Our target is a bacterial dinitrogenase iron-molybdenum cofactor biosynthesis domain-containing protein.

Here is the target sequence: MIQTCSFGLLVIDGKNYTSDLIIYPDGHVEDHWRRQRGHRLSSDDIDKLIKSDPEIIVAGTGISGLMKPEKTLLTLLDYKAIEFIFEPNKKAIKIYNRLYPKKRVGACFHLTC

And here is the starting minibinder: HPGLSPEEREKLKKRQKKQLVRNIRKEARSMLDWLYEEVEEKLEEGELTVEALEEIFDYFEKGLKLFREAVIETLRAIN

Folding the sequences together gives this model.
């Protein structure tokens, strides 16, 4: 459960994170996650998350909501029947918290600029 | 934090505000980089039109609103 979102900080199950991160369907958190391009999300950026076979991936697009998924990522997720939700971080967190008790949900969040 | 003295609480607030200002700088720079990259991409595609610029700036303005809201909420939480 993501308990707090503030500028540059997430609190997940009582632990503080200040770097970009991935949450896997089993609840494992990988911090210090890096993308190839700062304002784009590619399939390569979340390859391991995709391979964990989630029902849903929730992507936080940053504080300002400016990160965009690549078209090739959208095509791949549609082909694999993985639902993809991308929203600014505040909204993405609310969606993640609602879904993770009910479904196999993975997530990725861009916390830094 | 119930475990902190008044002096420790004020020091924590100062550190949190300094970090907030650094985060503001980083996000503002990232937003300007985004704006430049979007415009340059349209130029490279041969699609730099008034309509494309209007769309780019519309997204930027929505992002700026979210940024302002995040900064204000963070400062309120510190104080």
């Amino acid at each position: 459960m993501i308990q707090t979102c503030s500028f540059g900080l997430l609190v997940i199950d009582g632990k503080n994170y200040t770097s970009d991160l991935i949450i896997y369907p089993d609840g494992h958190v990988e911090d210090h996650w890096r993308r190839q391009r700062g304002h784009r999300l590619s399939s390569d950026d979340i390859d391991k998350l995709i391979k964990s076979d989630p029902e849903i991936i929730v992507a936080g697009t940053g504080i300002s909501g400016l990160m965009k998924p690549e078209k090739t990522l959208l095509t791949l997720l549609d082909y694999k029947a993985i639902e993809f939700i991308f929203e600014p971080n505040k909204k993405a967190i609310k969606i993640y918290n609602r879904l993770y008790p009910k479904k196999r949900v993975g997530a990725c969040f861009h916390l830094t600029c | 934090h119930p475990g902190l003295s008044p002096e420790e609480r004020e020091k924590l607030k100062k550190r949190q505000k300094k970090q907030l200002v650094r985060n503001i700088r980083k996000e503002a720079r990232s937003m300007l980089d985004w704006l430049y990259e979007e415009v340059e991409e349209k130029l490279e595609e041969g699609e730099l039109t008034v309509e494309a610029l209007e769309e780019i700036f519309d997204y930027f303005e929505k992002g700026l609103k979210l940024f302002r809201e995040a900064v204000i909420e963070t400062l309120r939480a510190i104080n």

Every structure and binding effect that follows is a computed prediction, not a laboratory measurement.

The first candidate gives the binder methionine in place of Glu27 and glutamine in place of Leu66. Glu27, on the first helix, rests against target Phe7 and hydrogen-bonds to target Ser64. Binder Leu66, on the second helix, touches target Ser64 and Pro88. If these substitutions were made, predicted binding would be compromised. No reliable bound arrangement emerges, so we can only suspect that the contacts around Ser64 matter. The starting design remains the incumbent, our best so far.

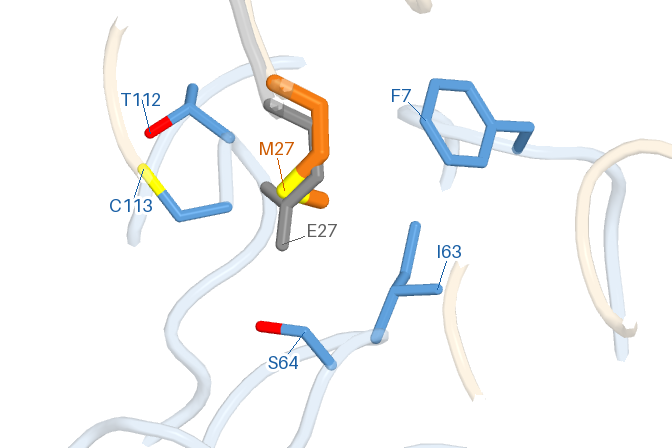
Methionine in place of Glu27 near target Phe7 and Ser64, with the old side chain gray, the new one orange and target residues blue. These views use one predicted model apiece and draw its polar contacts as dashes; the text counts only contacts that most of the models share.

Next come methionine in place of Gln19 and phenylalanine in place of Glu38, both on the first helix. Gln19 has no lasting target contact, while Glu38 forms salt bridges with target Arg40 and Lys68. This pair tends to improve computed binding, and it becomes the incumbent. Met19 finds no steady partner, but Phe38 lies against Arg40 and Lys68, whose long side chains may suit a ring. Binder Glu41 also gains a salt bridge to target Arg37, while binder Asn23 loses its hydrogen bond to the backbone of target Phe7. We cannot credit either substitution alone.

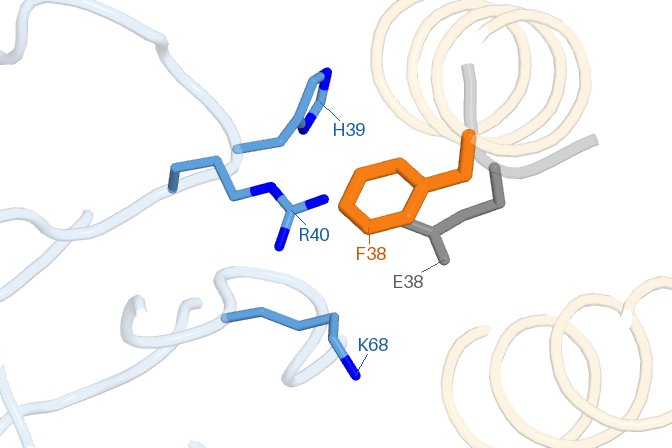
Phenylalanine in place of Glu38, beside target His39, Arg40 and Lys68.

Now take phenylalanine in place of Asn23 and lysine in place of Glu27. Both original residues touch target Phe7 from the first helix, and Glu27 also bonds to target Ser64. This variant is predicted to bind far worse. It cannot be placed on the target with confidence, so the charge reversal and the added bulk both remain suspects.

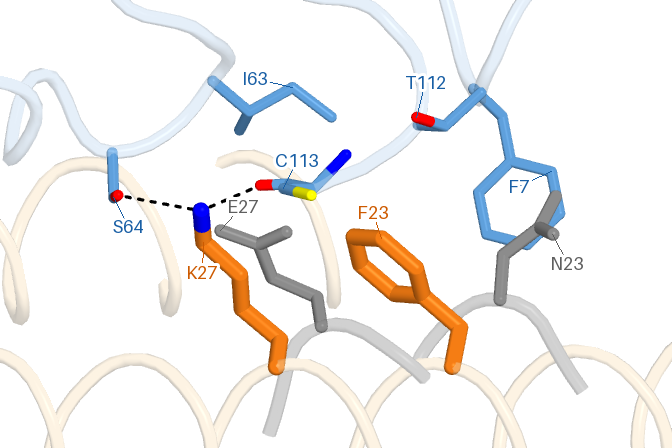
Lysine in place of Glu27 and phenylalanine in place of Asn23, near target Phe7 and Ser64.

The fourth candidate has alanine in place of Glu27 and glycine in place of Thr74. Glu27 meets target Phe7 and Ser64, and Thr74 grazes Phe7 from the second helix. With these in place, modelled binding is far weaker than for the incumbent, and the complex is uncertain. Alanine cannot supply the side-chain hydrogen bond, and glycine may loosen the helix.

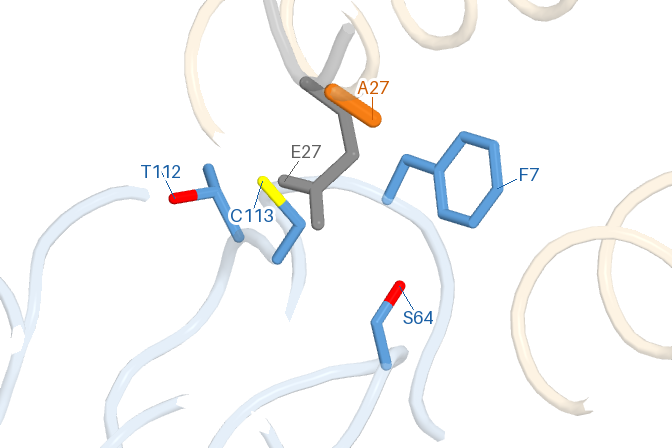
Alanine in place of Glu27, with target Phe7, Ser64, Thr112 and Cys113.

Lysine in place of Glu27 returns, now with aspartate in place of Glu37. Glu27 is the partner of target Ser64, and Glu37, farther along the first helix, just brushes target His39. Per the model, binding moves sharply downward, again without a dependable structure. Every candidate that replaces Glu27 has lost ground, which suggests that this glutamate matters, although it never changes alone.

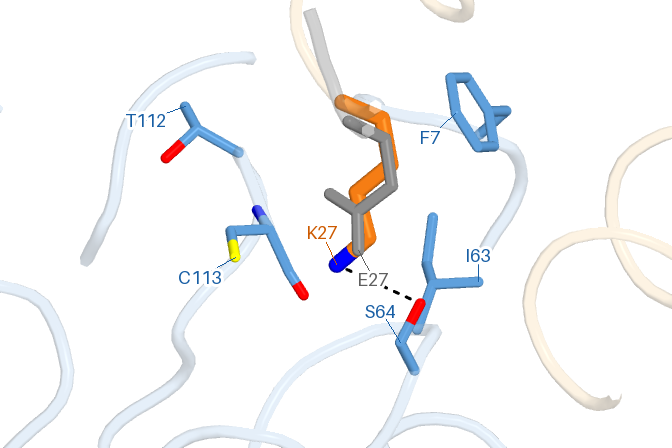
Lysine in place of Glu27, among target Phe7, Ile63 and Ser64.

We turn to glutamine in place of Glu37 and leucine in place of Glu73. Glu37 lightly touches target His39, and Glu73, on the second helix, forms a salt bridge with target Lys90. If we made both changes, binding would be expected to suffer. Binder Gln37 and Phe38 settle against His39, and binder Asn23 regains its hydrogen bond, but Leu73 hardly reaches Lys90. The lost charge pair may outweigh those gains.

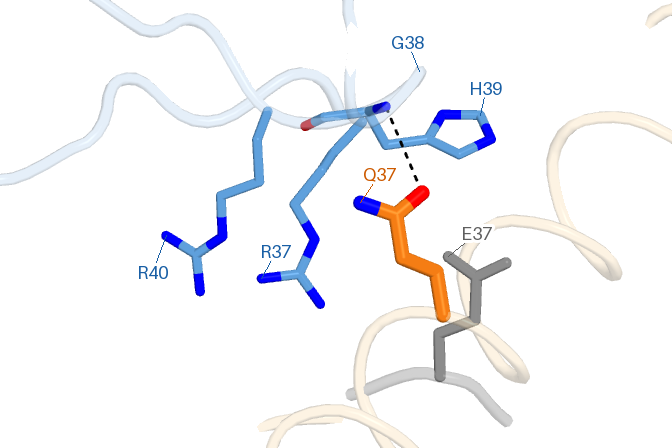
Glutamine in place of Glu37, alongside target Arg37, His39 and Arg40.

The seventh candidate carries isoleucine in place of Asn23 and tyrosine in place of Ala70. The old residues touch target Phe7 from the first and second helices respectively. Consider this combination, which tends to improve predicted binding and becomes our incumbent. Ile23 stays against Phe7, while Tyr70 reaches target Ile63 and Cys113. Binder Gln16, Met19 and Ile78 now gather around Phe7 as well, although binder Phe67 lets go of it. A fuller nonpolar enclosure is a plausible explanation, with the credit belonging to the pair.

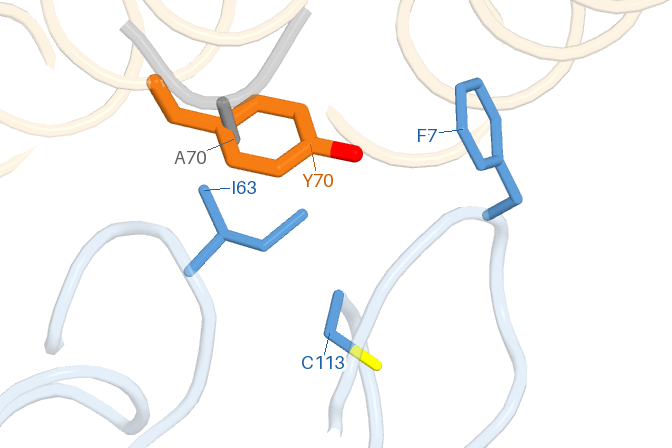
Tyrosine in place of Ala70, with target Phe7, Ile63 and Cys113.

On that background we try isoleucine in place of Leu32 and glycine in place of Tyr70. Leu32, in the first helix, has no regular target partner, whereas Tyr70 covers target Ile63 and Cys113. The variant binds far worse, according to the prediction. Ile32 stays out of the interface, and Gly70 only skims target Phe7. Binder Leu20 and Val71 pick up contact with that ring as Gln16, Met19 and Thr74 lose it. Removing the tyrosine probably leaves a gap and shifts the fit.

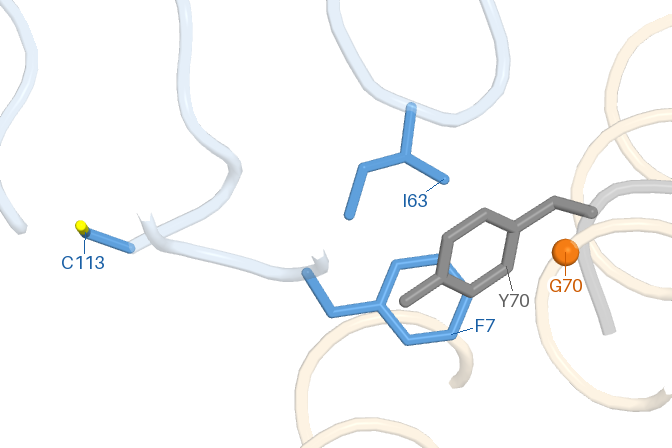
Glycine in place of Tyr70, near target Phe7, Ile63 and Cys113.

What about glutamate in place of Tyr59 and alanine in place of Tyr70? Both sit on the second helix, Tyr59 against target Leu66 and Tyr70 against target Ile63 and Cys113. With these in place, computed binding is weaker than for the incumbent. Glu59 makes only glancing contact with target Leu66 and Lys68, as does Ala70 with Ile63, and binder Gln16 leaves target Phe7. The likely cost is lost aromatic packing at one or both sites.

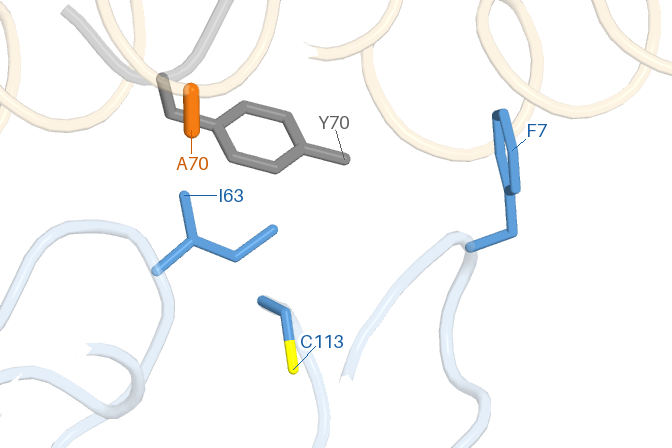
Alanine in place of Tyr70, beside target Phe7, Ile63 and Cys113.

The tenth candidate puts serine in place of Glu41 and lysine in place of the binder's Leu66. Glu41, on the first helix, pairs with target Arg37 and Arg40, and the leucine leans on target Ser64 and Pro88. Per the model, binding falls a long way. Ser41 hydrogen-bonds to Arg40, Lys66 keeps only Ser64, and binder Glu27 gains a bond to that serine's backbone. These seem poor compensation for the salt bridges and the proline contact.

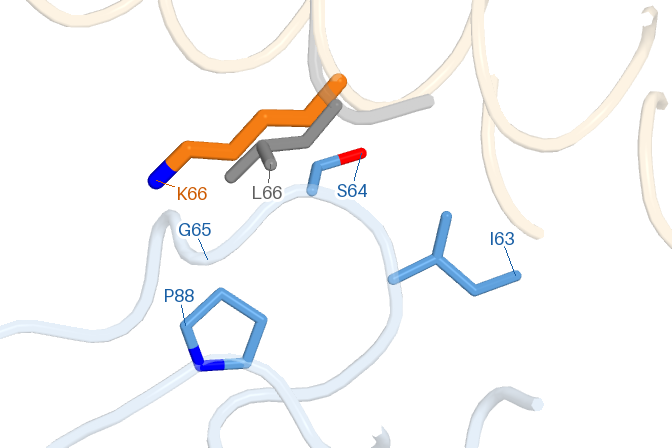
Lysine in place of binder Leu66, near target Ser64 and Pro88.

Next we have serine in place of Met19 and tyrosine in place of Glu41. Met19 now lies on target Phe7, and Glu41 bridges target Arg37 and Arg40. If both were replaced, predicted binding would be badly compromised. Ser19 scarcely meets Phe7. Tyr41 lies along both arginines and hydrogen-bonds to Arg40, and binder Ser30, Glu37 and Phe38 gain contacts with target His39. Those additions apparently cannot make up for the lost charge, the lost methionine packing, or both.

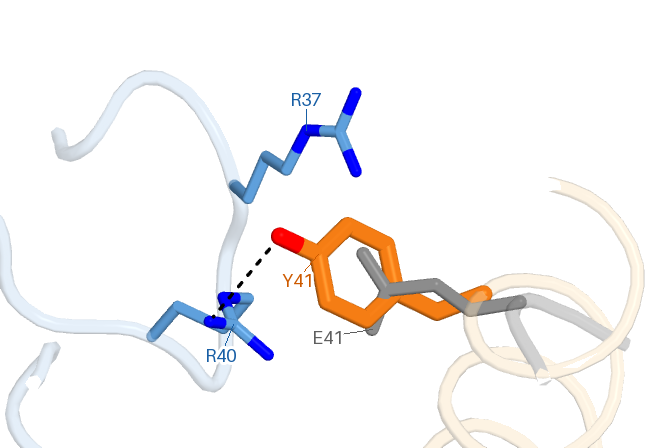
Tyrosine in place of Glu41, with target Arg37 and Arg40.

Now consider phenylalanine in place of Glu41 and leucine in place of Glu73. The first glutamate pairs with target Arg37 and Arg40, the second with target Lys90. This combination tends to worsen modelled binding greatly. There is no trustworthy complex to inspect, but removing salt bridges at two separate sites is a reasonable guess at the cause.

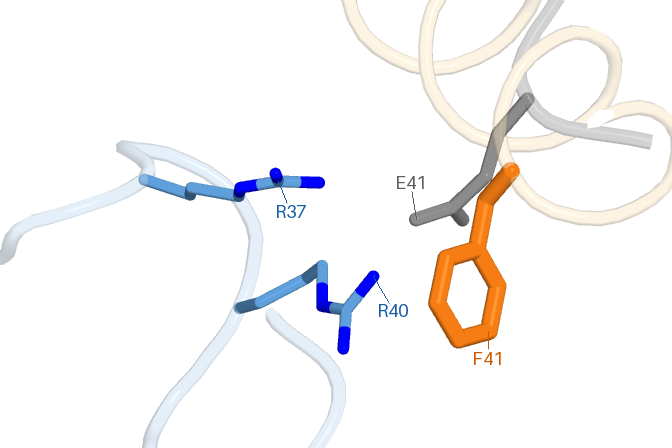
Phenylalanine in place of Glu41, near target Arg37 and Arg40.

The thirteenth candidate has tyrosine in place of both Phe38 and Glu73. Phe38 rests on target Arg40 and Lys68, and Glu73 pairs with target Lys90. This variant is expected to bind worse. Tyr38 keeps the packing and adds hydrogen bonds to Arg40 and the backbone of target His39, while binder Tyr59 gains contacts with target Gly65 and Lys68. Tyr73, however, finds no lasting partner. The missing salt bridge is again a suspect, though a cost from Tyr38 cannot be excluded.

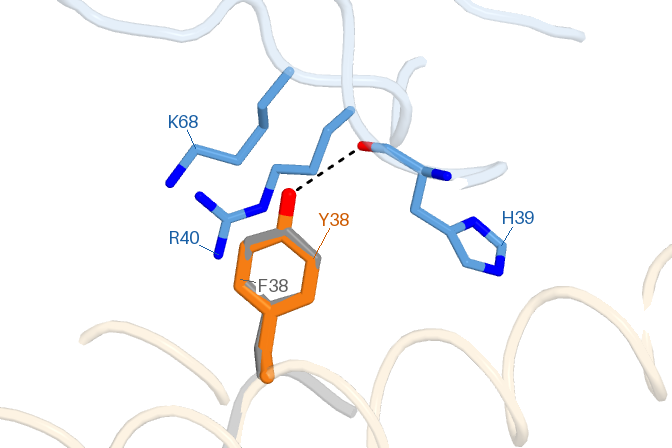
Tyrosine in place of Phe38, beside target His39, Arg40 and Lys68.

We move to alanine in place of Phe38 and leucine in place of Gly63. Phe38 contacts target Arg40 and Lys68, while Gly63, on the second helix, just touches target Ser64 and Leu66. With these in place, predicted binding is far weaker than for the incumbent, and the binder's position is unresolved. Alanine may leave too little side chain at one site, or leucine may crowd the other.

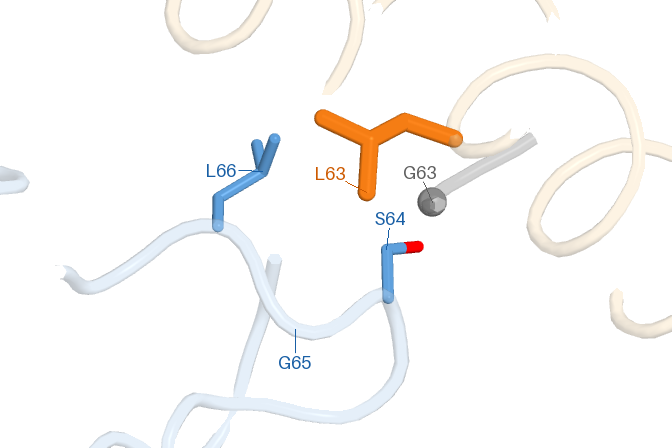
Leucine in place of Gly63, with target Ser64, Gly65 and Leu66.

Here is a single substitution, valine in place of Ile78, which touches target Phe7 from the end of the second helix. Per the model, binding moves neither appreciably up nor down, and the incumbent stays. Val78 still reaches Phe7, so the extra carbon of isoleucine seems dispensable.

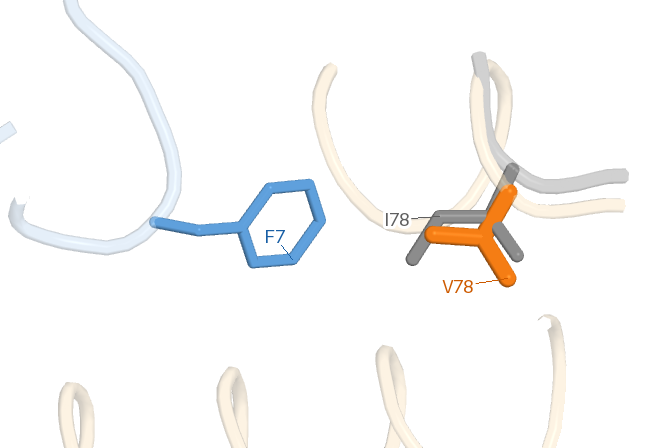
Valine in place of Ile78, next to target Phe7.

The sixteenth candidate puts alanine in place of both Met31 and Tyr70. Met31, on the first helix, lies against target Ser64 and Leu66, and Tyr70 against target Ile63 and Cys113. If these changes were made, computed binding would be severely compromised. No convincing complex forms in the model. Lost packing is the likely reason, consistent with the other candidates that shrink Tyr70, though Met31 may share responsibility.

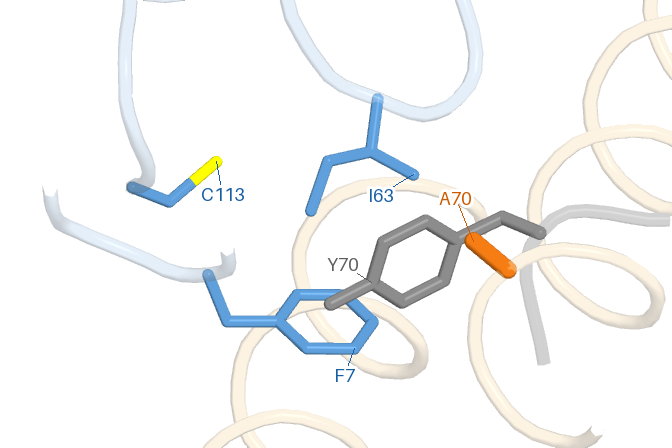
Alanine in place of Tyr70, with target Phe7, Ile63 and Cys113.

Consider asparagine in place of Glu41, the partner of target Arg37 and Arg40, with nothing else altered. It tends to worsen predicted binding. Asn41 only brushes the arginines, although binder Glu27 gains packing and a hydrogen bond with target Thr112. Here the position is isolated, and a need for negative charge would fit this result along with those for serine, tyrosine and phenylalanine.

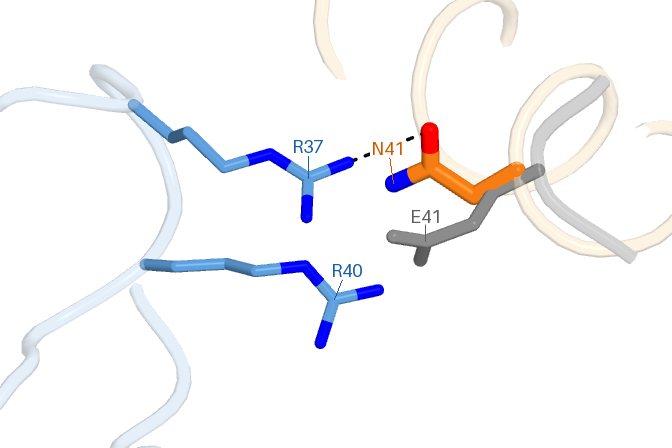
Asparagine in place of Glu41, beside target Arg37 and Arg40.

Now take threonine in place of Ser30, a first-helix residue that only grazes target His39 in the incumbent. This variant is predicted to bind far better, and it takes over. Thr30 itself makes no steady target contact. A turn away, binder Trp34 gains packing with target Gly38, Met67 and His110 while giving up its hydrogen bond to the backbone of target Leu66. Binder Met31 loses target Ser64, and binder Phe38 loses target Arg40. Threonine's own contacts do not explain the gain, but its extra methyl group may help seat the tryptophan more snugly.

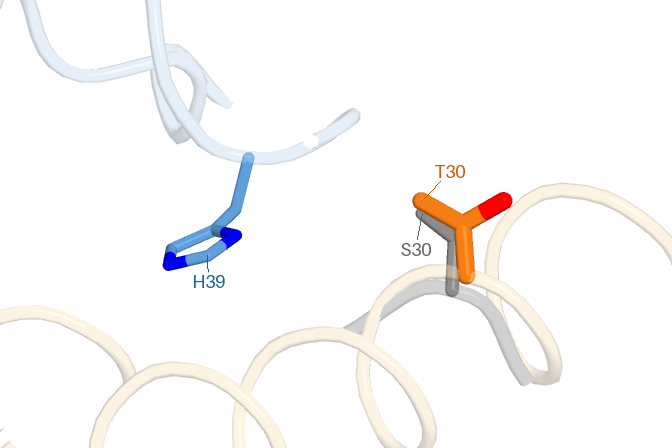
Threonine in place of Ser30, near target His39.

That candidate is the best overall, with a confidently modelled interface and predicted binding far better than at the start. It carries methionine in place of Gln19, isoleucine in place of Asn23, threonine in place of Ser30, phenylalanine in place of Glu38 and tyrosine in place of Ala70.

Here is its sequence: HPGLSPEEREKLKKRQKKMLVRIIRKEARTMLDWLYEFVEEKLEEGELTVEALEEIFDYFEKGLKLFREYVIETLRAIN

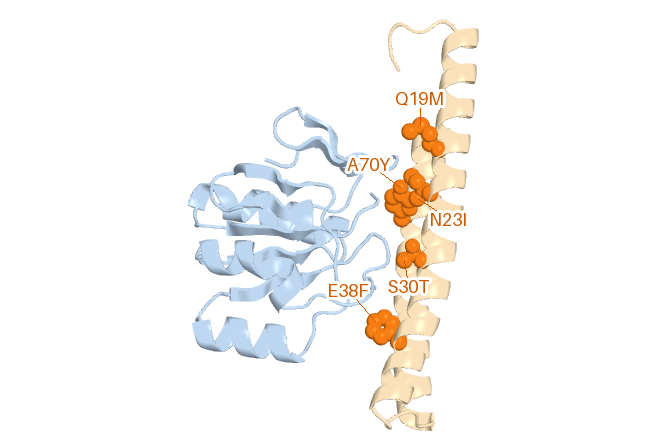
The whole final complex, with the target pale blue, the binder pale orange and the side chains that differ from the start as orange spheres.

So what does this target want? The predictions favor a largely nonpolar enclosure for target Phe7, supplied by binder Gln16, Met19, Ile23, Thr74 and Ile78, with valine serving about equally at 78. They favor large rings on the neighboring loops: binder Tyr70 on target Ile63 and Cys113, binder Phe38 on target His39 and Lys68, and binder Tyr59, alongside Met31, on target Leu66. Binder Trp34, never itself varied, sits among the loops around target His39 and Leu66, and threonine is strongly preferred to serine at nearby binder position 30.

They also favor glutamates at binder position 27 for target Ser64, at 41 for target Arg37 and Arg40, and at 73 for target Lys90, although only Glu41 is tested alone. On evidence that comes mostly from paired substitutions, the predictions advise against replacing those glutamates, stripping away the rings or Met31, putting a polar or charged residue in place of binder Leu66, and adding bulk at binder Gly63.